# Side-chain changes in a minibinder against a Clostridiaceae phage holin

The target was a phage holin family protein from Clostridiaceae, or possibly one domain of it. The site was a largely helical surface rich in leucine, isoleucine and phenylalanine, with some polar and charged residues among them. The binder had 63 residues, arranged as two helices joined by a loop.

Target sequence: MKEMLIEIFNCAVDIIQLCLNKGIWLLGTILGIVLSEIGYPKEILIFIVTLIVFDLISKQYSIIMKSYKRFTIALYFQGWKDKHLTSRSLKNGICVKVLLYLPVLYTANKCSVLPQIVYGSTISNILYTILALVELTSILENFIDAGFTNLKPLLKFLKNKQKKLINDNSKKNS

Starting binder: SSLEKKLLEVLKLLVDSIFVIGERGIQNNPEAQKIVSENTKAIKKLIEEMFEELEEQDKKDGN

The predicted pose of the binder on its target:
Amino acid sequence: MKEMLIEIFNCAVDIIQLCLNKGIWLLGTILGIVLSEIGYPKEILIFIVTLIVFDLISKQYSIIMKSYKRFTIALYFQGWKDKHLTSRSLKNGICVKVLLYLPVLYTANKCSVLPQIVYGSTISNILYTILALVELTSILENFIDAGFTNLKPLLKFLKNKQKKLINDNSKKNS
Amino acid sequence: SSLEKKLLEVLKLLVDSIFVIGERGIQNNPEAQKIVSENTKAIKKLIEEMFEELEEQDKKDGN
């Protein structure tokens, strides 16, 4: 059953690539450039992809739990039959993430390797950390929506930290 | 429950990995790269174990 979920994710990625050949030829070029550049360092790319996959899993889990109040593999497939899970919603979610995350990952990679950028590796680490925190926050929200309400204090802590960082940057600019 | 414990461990590994990336950086730091890689493998294994537990529960409910 876990192989079927992995296959659905891979099919969704393939479908997104096919759909984009009609709409955004620039996205295809950007994907080619970013794939050649993002693989450095390999460990952070694998970690970010793992976060994205887990966020997708957590979202699907939350939809099934909200629809049926329990999760089984049989109910997961029933969710596709009852149209609680759709290929359109998967495609839209992944497309938005690809469009937002690829420029950030590209920028983080370039900041770390370009010698002209002062504090480039620090900026790169900040960008990777922000991306990872965004994904972790989304994962926590999905599991809280699914009924793991004991995670609410952790989510509140992460959101307060994010607001603090934004406010501190605003004050420094004034 | 066992699922909650594994979820919390996944989240702990995710937080630990984010902390390593933010404090130490990942570029040109083999120790940080190793830590993040090992944590990622542990996260994947924990997720697989959670699915196996869901399959086991499904068999009990299906009987």
């Amino acid at each position: 059953m876990k192989e079927m979920l992995i296959e659905i994710f891979n099919c969704a990625v393939d479908i997104i690539q096919l759909c984009l050949n009609k709409g955004i030829w620039l996205l295809g070029t950007i994907l080619g450039i970013v794939l050649s550049e993002i693989g450095y360092p390999k460990e952070i790319l694998i970690f970010i992809v793992t976060l994205i996959v887990f966020d997708l899993i957590s979202k699907q889990y939350s939809i099934i739990m909200k629809s049926y109040k329990r999760f089984t593999i049989a109910l997961y497939f029933q969710g596709w039959k009852d149209k609680h899970l759709t290929s359109r919603s998967l495609k839209n979610g992944i497309c938005v993430k690809v469009l937002l995350y690829l420029p950030v990952l590209y920028t983080a990679n370039k900041c770390s390797v370009l010698p002209q950028i002062v504090y480039g590796s620090t900026i790169s680490n900040i960008l990777y950390t922000i991306l990872a925190l965004v994904e972790l926050t989304s994962i926590l929200e999905n599991f809280i929506d699914a009924g793991f309400t004991n995670l609410k204090p952790l989510l509140k802590f992460l959101k307060n930290k994010q607001k603090k960082l934004i406010n501190d940057n605003s004050k420094k600019n004034s | 429950s066992s699922l909650e414990k594994k979820l919390l461990e996944v989240l702990k590994l995710l937080v630990d990995s984010i902390f390593v990336i933010g404090e130490r950086g990942i570029q040109n730091n083999p120790e940080a790269q190793k830590i993040v890689s090992e944590n990622t493998k542990a996260i994947k294994k924990l997720i697989e174990e959670m699915f196996e537990e869901l399959e086991e529960q499904d068999k009990k409910d299906g009987n």

All structures and binding effects here were computed, and however plausible they look, none was measured. Each mutant was built on the best design so far, called the baseline, and compared with it. Substitutions always refer to the binder.

## Aspartate 61 to arginine

Bearing the aspartate 61 to arginine substitution, the binder was predicted to bind with about the same strength. Asp61, late in the second helix, had formed a salt bridge with the target's Arg70, and arginine put a like charge there instead. The tolerance of that reversal suggested a peripheral pairing that contributed little. The baseline kept aspartate.

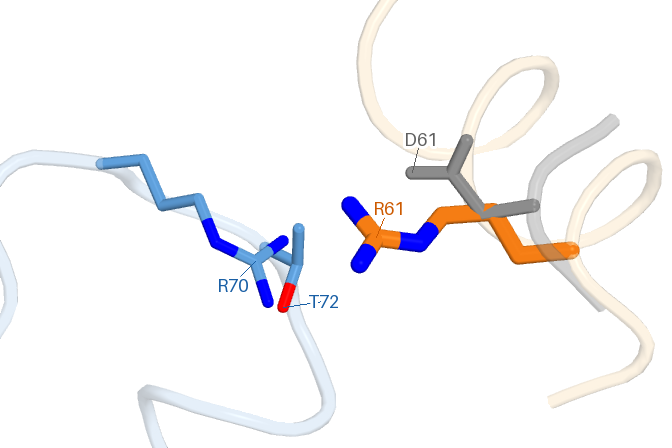
Aspartate 61 to arginine near target Arg70 and Thr72, with the old binder laid onto the new pose, the old side chain gray, the new one orange and target residues blue. Throughout, dashed lines are the polar contacts of just the one model drawn; only those that persist from model to model count as bonds in the text.

## Leucine 11 to asparagine

With asparagine replacing leucine 11, the binder appeared to underperform the baseline in the prediction. Leu11, in the first helix, had rested against the target's Leu140 and Leu151, whereas the mutant could not be placed reliably. A polar amide probably suited these leucines poorly, since they offer no side-chain hydrogen bonds to replace those it makes with water. Leucine stayed.

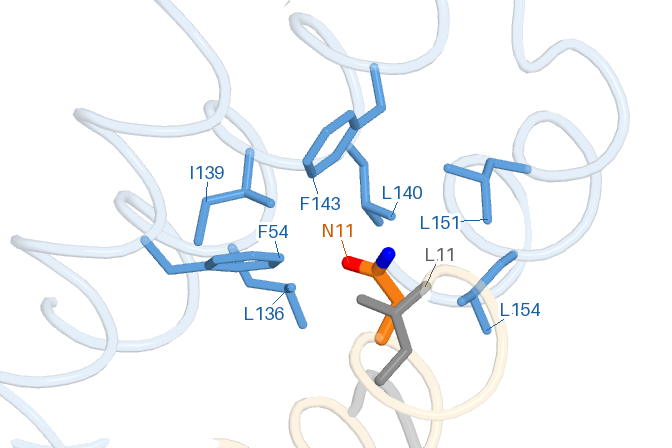
Leucine 11 to asparagine, with target residues including Leu140, Phe143 and Leu151.

## Leucine 8 to tyrosine

For the binder carrying leucine 8 to tyrosine, the modelled association was favored over the baseline. Leu8, in the first helix, had only grazed the target's Leu151. Tyrosine packed against that residue and hydrogen bonded to the target's Asn150. Its ring and hydroxyl seemed well matched to a spot where nonpolar and polar side chains sit together. This mutant became the baseline.

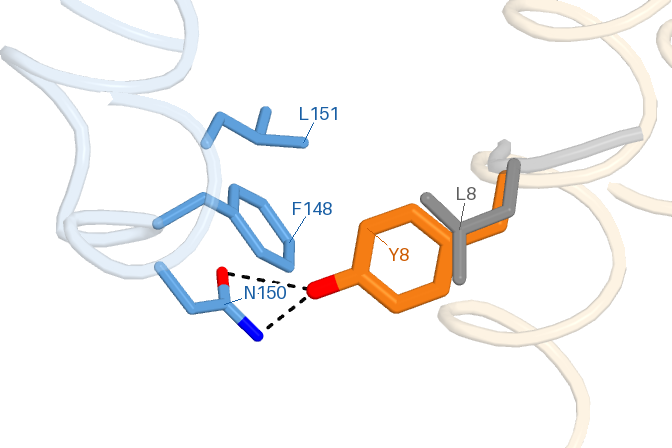
Leucine 8 to tyrosine beside target Phe148, Asn150 and Leu151.

## Isoleucine 26 to threonine

The short version for isoleucine 26 to threonine: much weaker predicted binding. From the connecting loop, Ile26 had nestled against the target's Pro41, Ile44 and Tyr128. No dependable pose emerged with threonine, which keeps the branched shape but is smaller and more polar. The loop likely needed a hydrophobic anchor here, and isoleucine was retained.

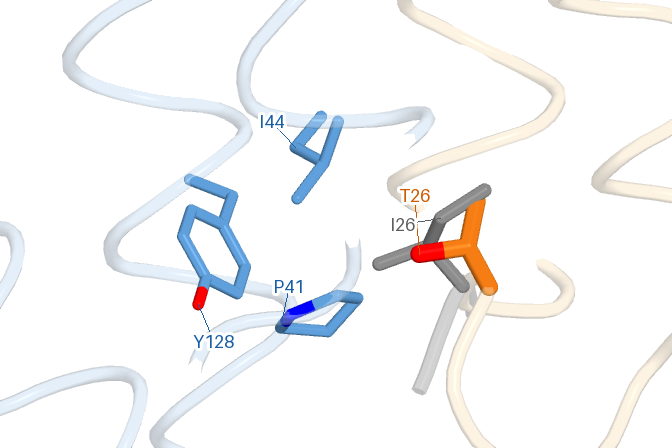
Isoleucine 26 to threonine, with target Pro41, Ile44 and Tyr128.

## Glutamate 49 to aspartate

Bearing glutamate 49 to aspartate, the binder had essentially unchanged predicted affinity. Neither residue at this second-helix position made lasting contact with the target, so shortening the acidic side chain had little to disturb. The baseline stood.

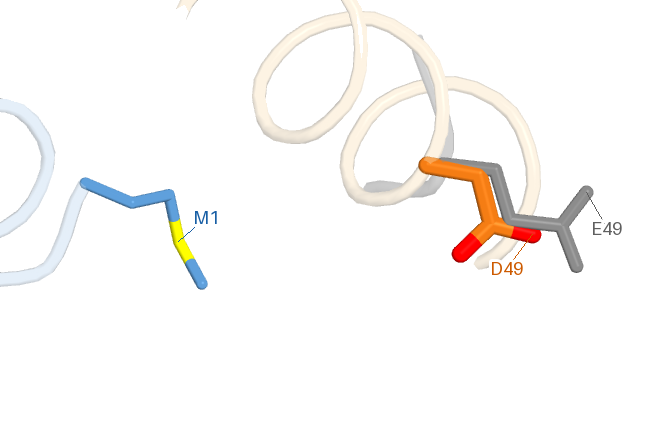
Glutamate 49 to aspartate, with target Met1.

## Glutamate 52 to arginine

With arginine in place of glutamate 52, the binder was predicted to match the baseline. This second-helix position stayed clear of steady target contact with either charge. Elsewhere, binder Leu54 picked up target Ile73 while binder Phe19 let go of target Lys161, with no evident net effect. The substitution was not kept.

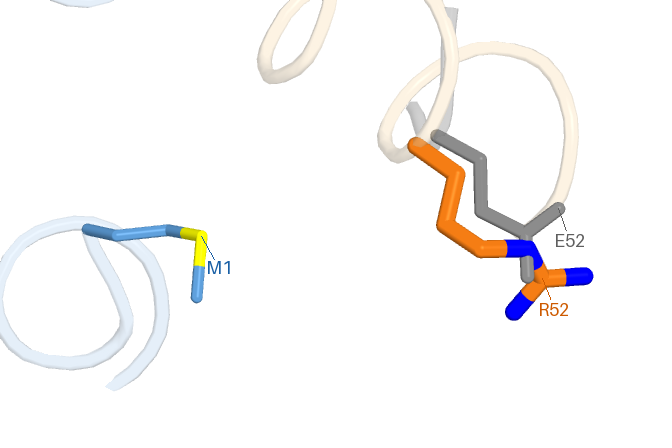
Glutamate 52 to arginine, with target Met1.

## Isoleucine 18 to valine and lysine 44 to isoleucine

For the binder carrying both isoleucine 18 to valine and lysine 44 to isoleucine, the computed association was stronger than the baseline's. Ile18, in the first helix, had contacted the target's Phe47, Ala132, Leu133 and Leu136, and the shorter valine kept all but Leu136. In the second helix, Lys44 had no steady partner, while isoleucine brushed target Thr50. Binder Leu54 also gained contact with target Ile73.

These modest shifts did not clearly explain the gain, and neither substitution was tested alone. Both were carried forward.

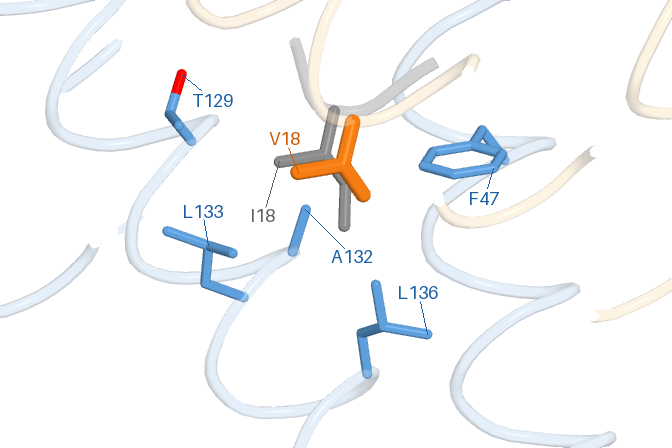
Isoleucine 18 to valine, with target residues including Phe47, Ala132, Leu133 and Leu136.

## Valine 36 to glutamate and glutamate 55 to tyrosine

The short version for valine 36 to glutamate with glutamate 55 to tyrosine: far worse binding expected. In the second helix, Val36 had leaned on the target's Phe47 and Glu55 had just reached its Ile73. The double mutant's placement was uncertain. A carboxylate beside Phe47, and near the target's acidic Glu43, was a plausible problem, but the tyrosine could not be excluded. Both were dropped.

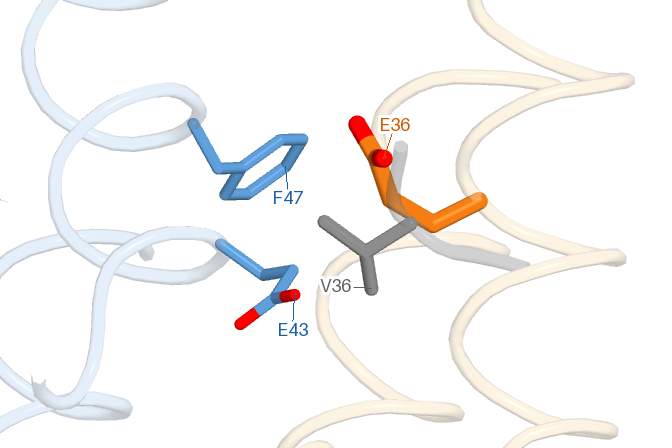
Valine 36 to glutamate near target Glu43 and Phe47.

## Aspartate 58 to leucine

Bearing aspartate 58 to leucine, the binder was predicted to bind less strongly. Asp58, toward the end of the second helix, had packed against target Ile73 and hydrogen bonded to the backbone of target Ala74. Leucine's side chain cannot make that bond, and it hardly reached Ile73. A new contact between binder Ile21 and target Tyr128 apparently did not compensate, so aspartate remained.

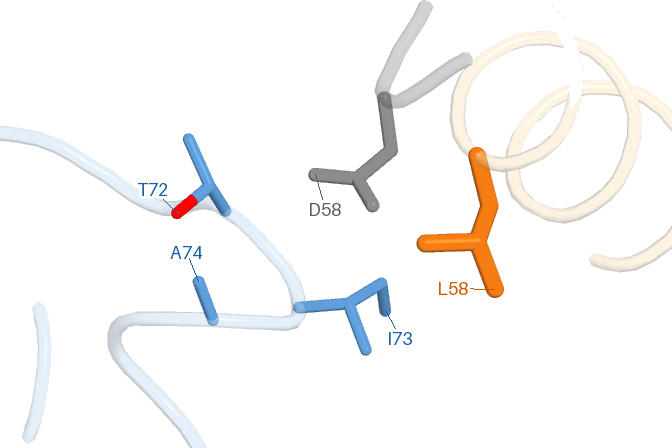
Aspartate 58 to leucine alongside target Thr72, Ile73 and Ala74.

## Leucine 11 to lysine

With lysine in place of leucine 11, the binder fell far below the baseline in the prediction. Leucine's packing against target Leu140 and Leu151 gave way to an unreliable pose, as it had with asparagine. Both results fitted a position that needs a nonpolar side chain, with a buried charge probably costlier than a neutral amide. Leucine was kept.

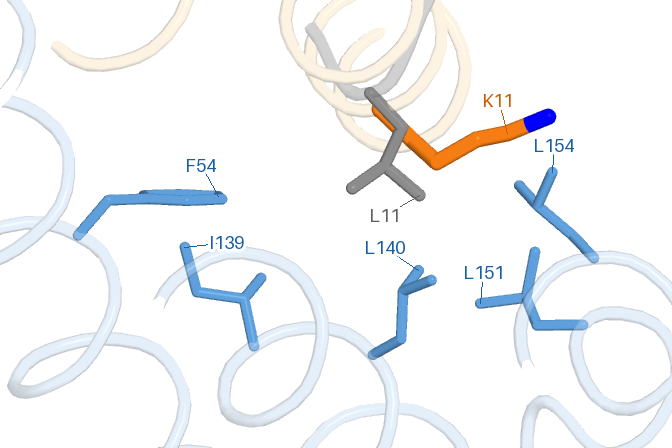
Leucine 11 to lysine, with target residues including Phe54, Leu140 and Leu151.

## Glycine 22 to glutamate

For the binder carrying glycine 22 to glutamate, the predicted association improved on the baseline. Gly22, late in the first helix, had offered only a backbone hydrogen bond to target Asn125. Glutamate instead lay against the target's Thr129 and Lys161 and formed a salt bridge with that lysine. Binder Phe19 gained target Leu158, while binder Val18 lost target Ala132.

The charge pairing probably helped, and glutamate also favors a helix more than glycine does. This mutant became the baseline.

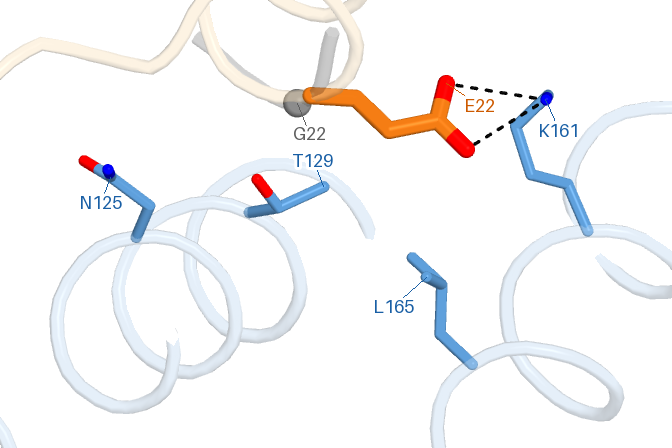
Glycine 22 to glutamate among target Asn125, Thr129, Lys161 and Leu165.

## Glutamate 55 to glutamine

The short version for glutamate 55 to glutamine: likely no change in predicted binding. Both side chains merely skimmed the target's Ile73, so the charge seemed unimportant here. The baseline was unchanged.

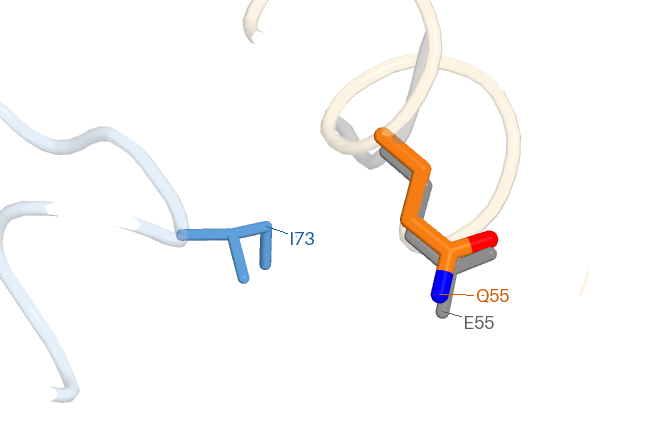
Glutamate 55 to glutamine next to target Ile73.

## Glutamate 9 to lysine

Bearing glutamate 9 to lysine, the binder was modelled as binding about equally well. This first-helix position had no persistent target partner before or after the reversal. Binder Phe19 lost its contact with target Leu158 at no apparent cost. Glutamate stayed.

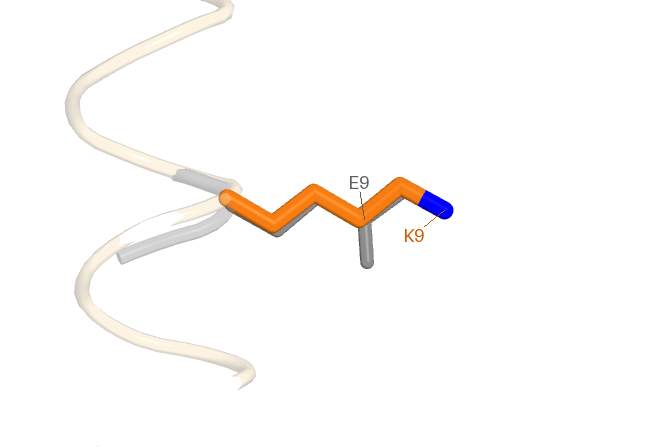
Glutamate 9 to lysine, with no target residue near enough to draw.

## Leucine 7 to glutamate

With glutamate replacing leucine 7, the binder appeared to keep level with the baseline in the prediction. Leu7, early in the first helix, had packed against the target's Phe54, Phe143 and Phe148. Glutamate kept Phe143 and both touched and hydrogen bonded to target Tyr61.

Binder Leu11, Val15 and Val18 gained contacts with target Phe143, Leu136 and Ala132, respectively, while binder Asp58 lost its bond to target Ala74. The polar partner and the repacking may have offset these losses. The substitution was not adopted.

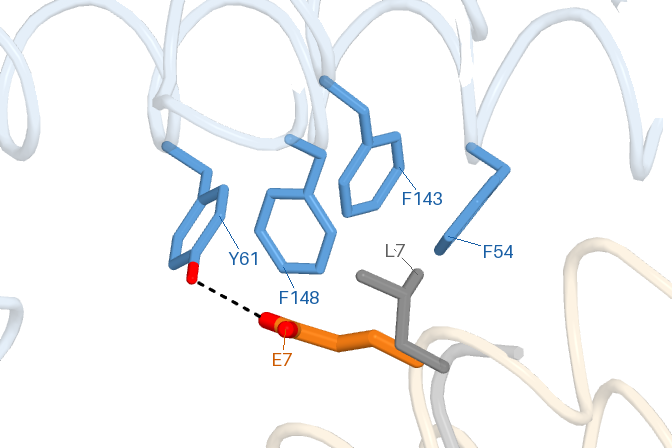
Leucine 7 to glutamate among target Phe54, Tyr61, Phe143 and Phe148.

## Leucine 14 to methionine and glutamate 55 to alanine

For the binder carrying leucine 14 to methionine and glutamate 55 to alanine, the computed association was on par with the baseline. Leu14, midway along the first helix, had touched the target's Phe47, Leu51, Phe54 and Leu136. Methionine traded Phe47 for Ile139 and kept the rest, as suits a flexible nonpolar side chain. Alanine gave up the faint contact with target Ile73. Neither was kept.

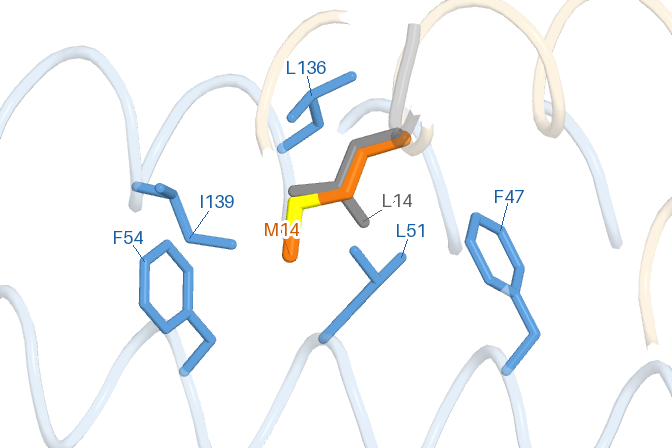
Leucine 14 to methionine, with target Phe47, Leu51, Phe54, Leu136 and Ile139.

## Lysine 12 to alanine and leucine 14 to methionine

The short version for lysine 12 to alanine with leucine 14 to methionine: about the same predicted binding. First-helix position 12 had no steady target contact with either residue. Methionine again exchanged target Phe47 for Ile139, and binder Phe19 lost target Leu158. Two neutral pairings suggested that methionine was an acceptable substitute, but the baseline stood.

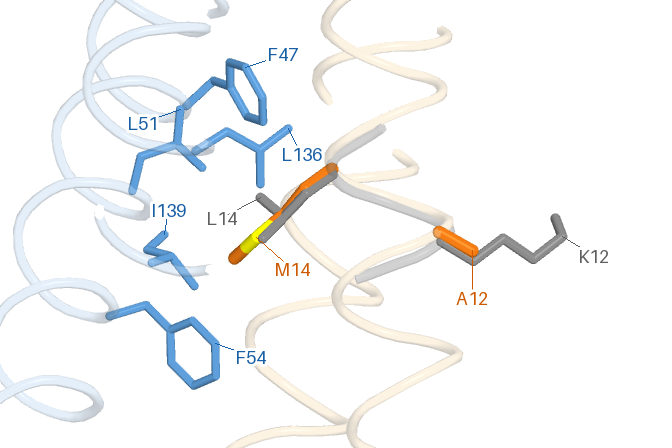
Leucine 14 to methionine and lysine 12 to alanine, with target residues including Phe47, Phe54 and Ile139.

## The resulting design

The best design combined leucine 8 to tyrosine, isoleucine 18 to valine, glycine 22 to glutamate and lysine 44 to isoleucine. It was predicted to bind far better than the starting binder, with a confidently modelled interface.

Final binder: SSLEKKLYEVLKLLVDSVFVIEERGIQNNPEAQKIVSENTKAIIKLIEEMFEELEEQDKKDGN

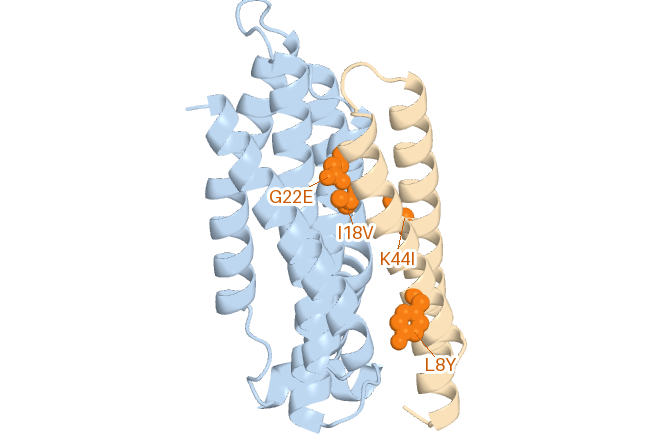
The final complex, with the target pale blue, the binder pale orange and side chains that differ from the start as orange spheres.

## What this target wants from a binder

The predictions favored a nonpolar face on the first helix, with binder Leu11 against target Leu140 and Leu151, leucine or methionine at 14, and Val18 against target Phe47 and Leu133. They also favored hydrophobic Ile26 in the loop. On the second helix, Val36, Ile47 and Phe51 covered target Phe47, Phe54 and Ile57, though none was tested alone.

Polar groups were favored where they had a partner: binder Tyr8 with target Asn150, Glu22 with target Lys161, and Asp58 with the backbone of target Ala74. Binder positions 7, 9, 49, 52, 55 and 61 each tolerated a change in charge or size. The predictions argued against polar or charged residues at 11, threonine at 26, leucine at 58, and the combination of glutamate at 36 with tyrosine at 55.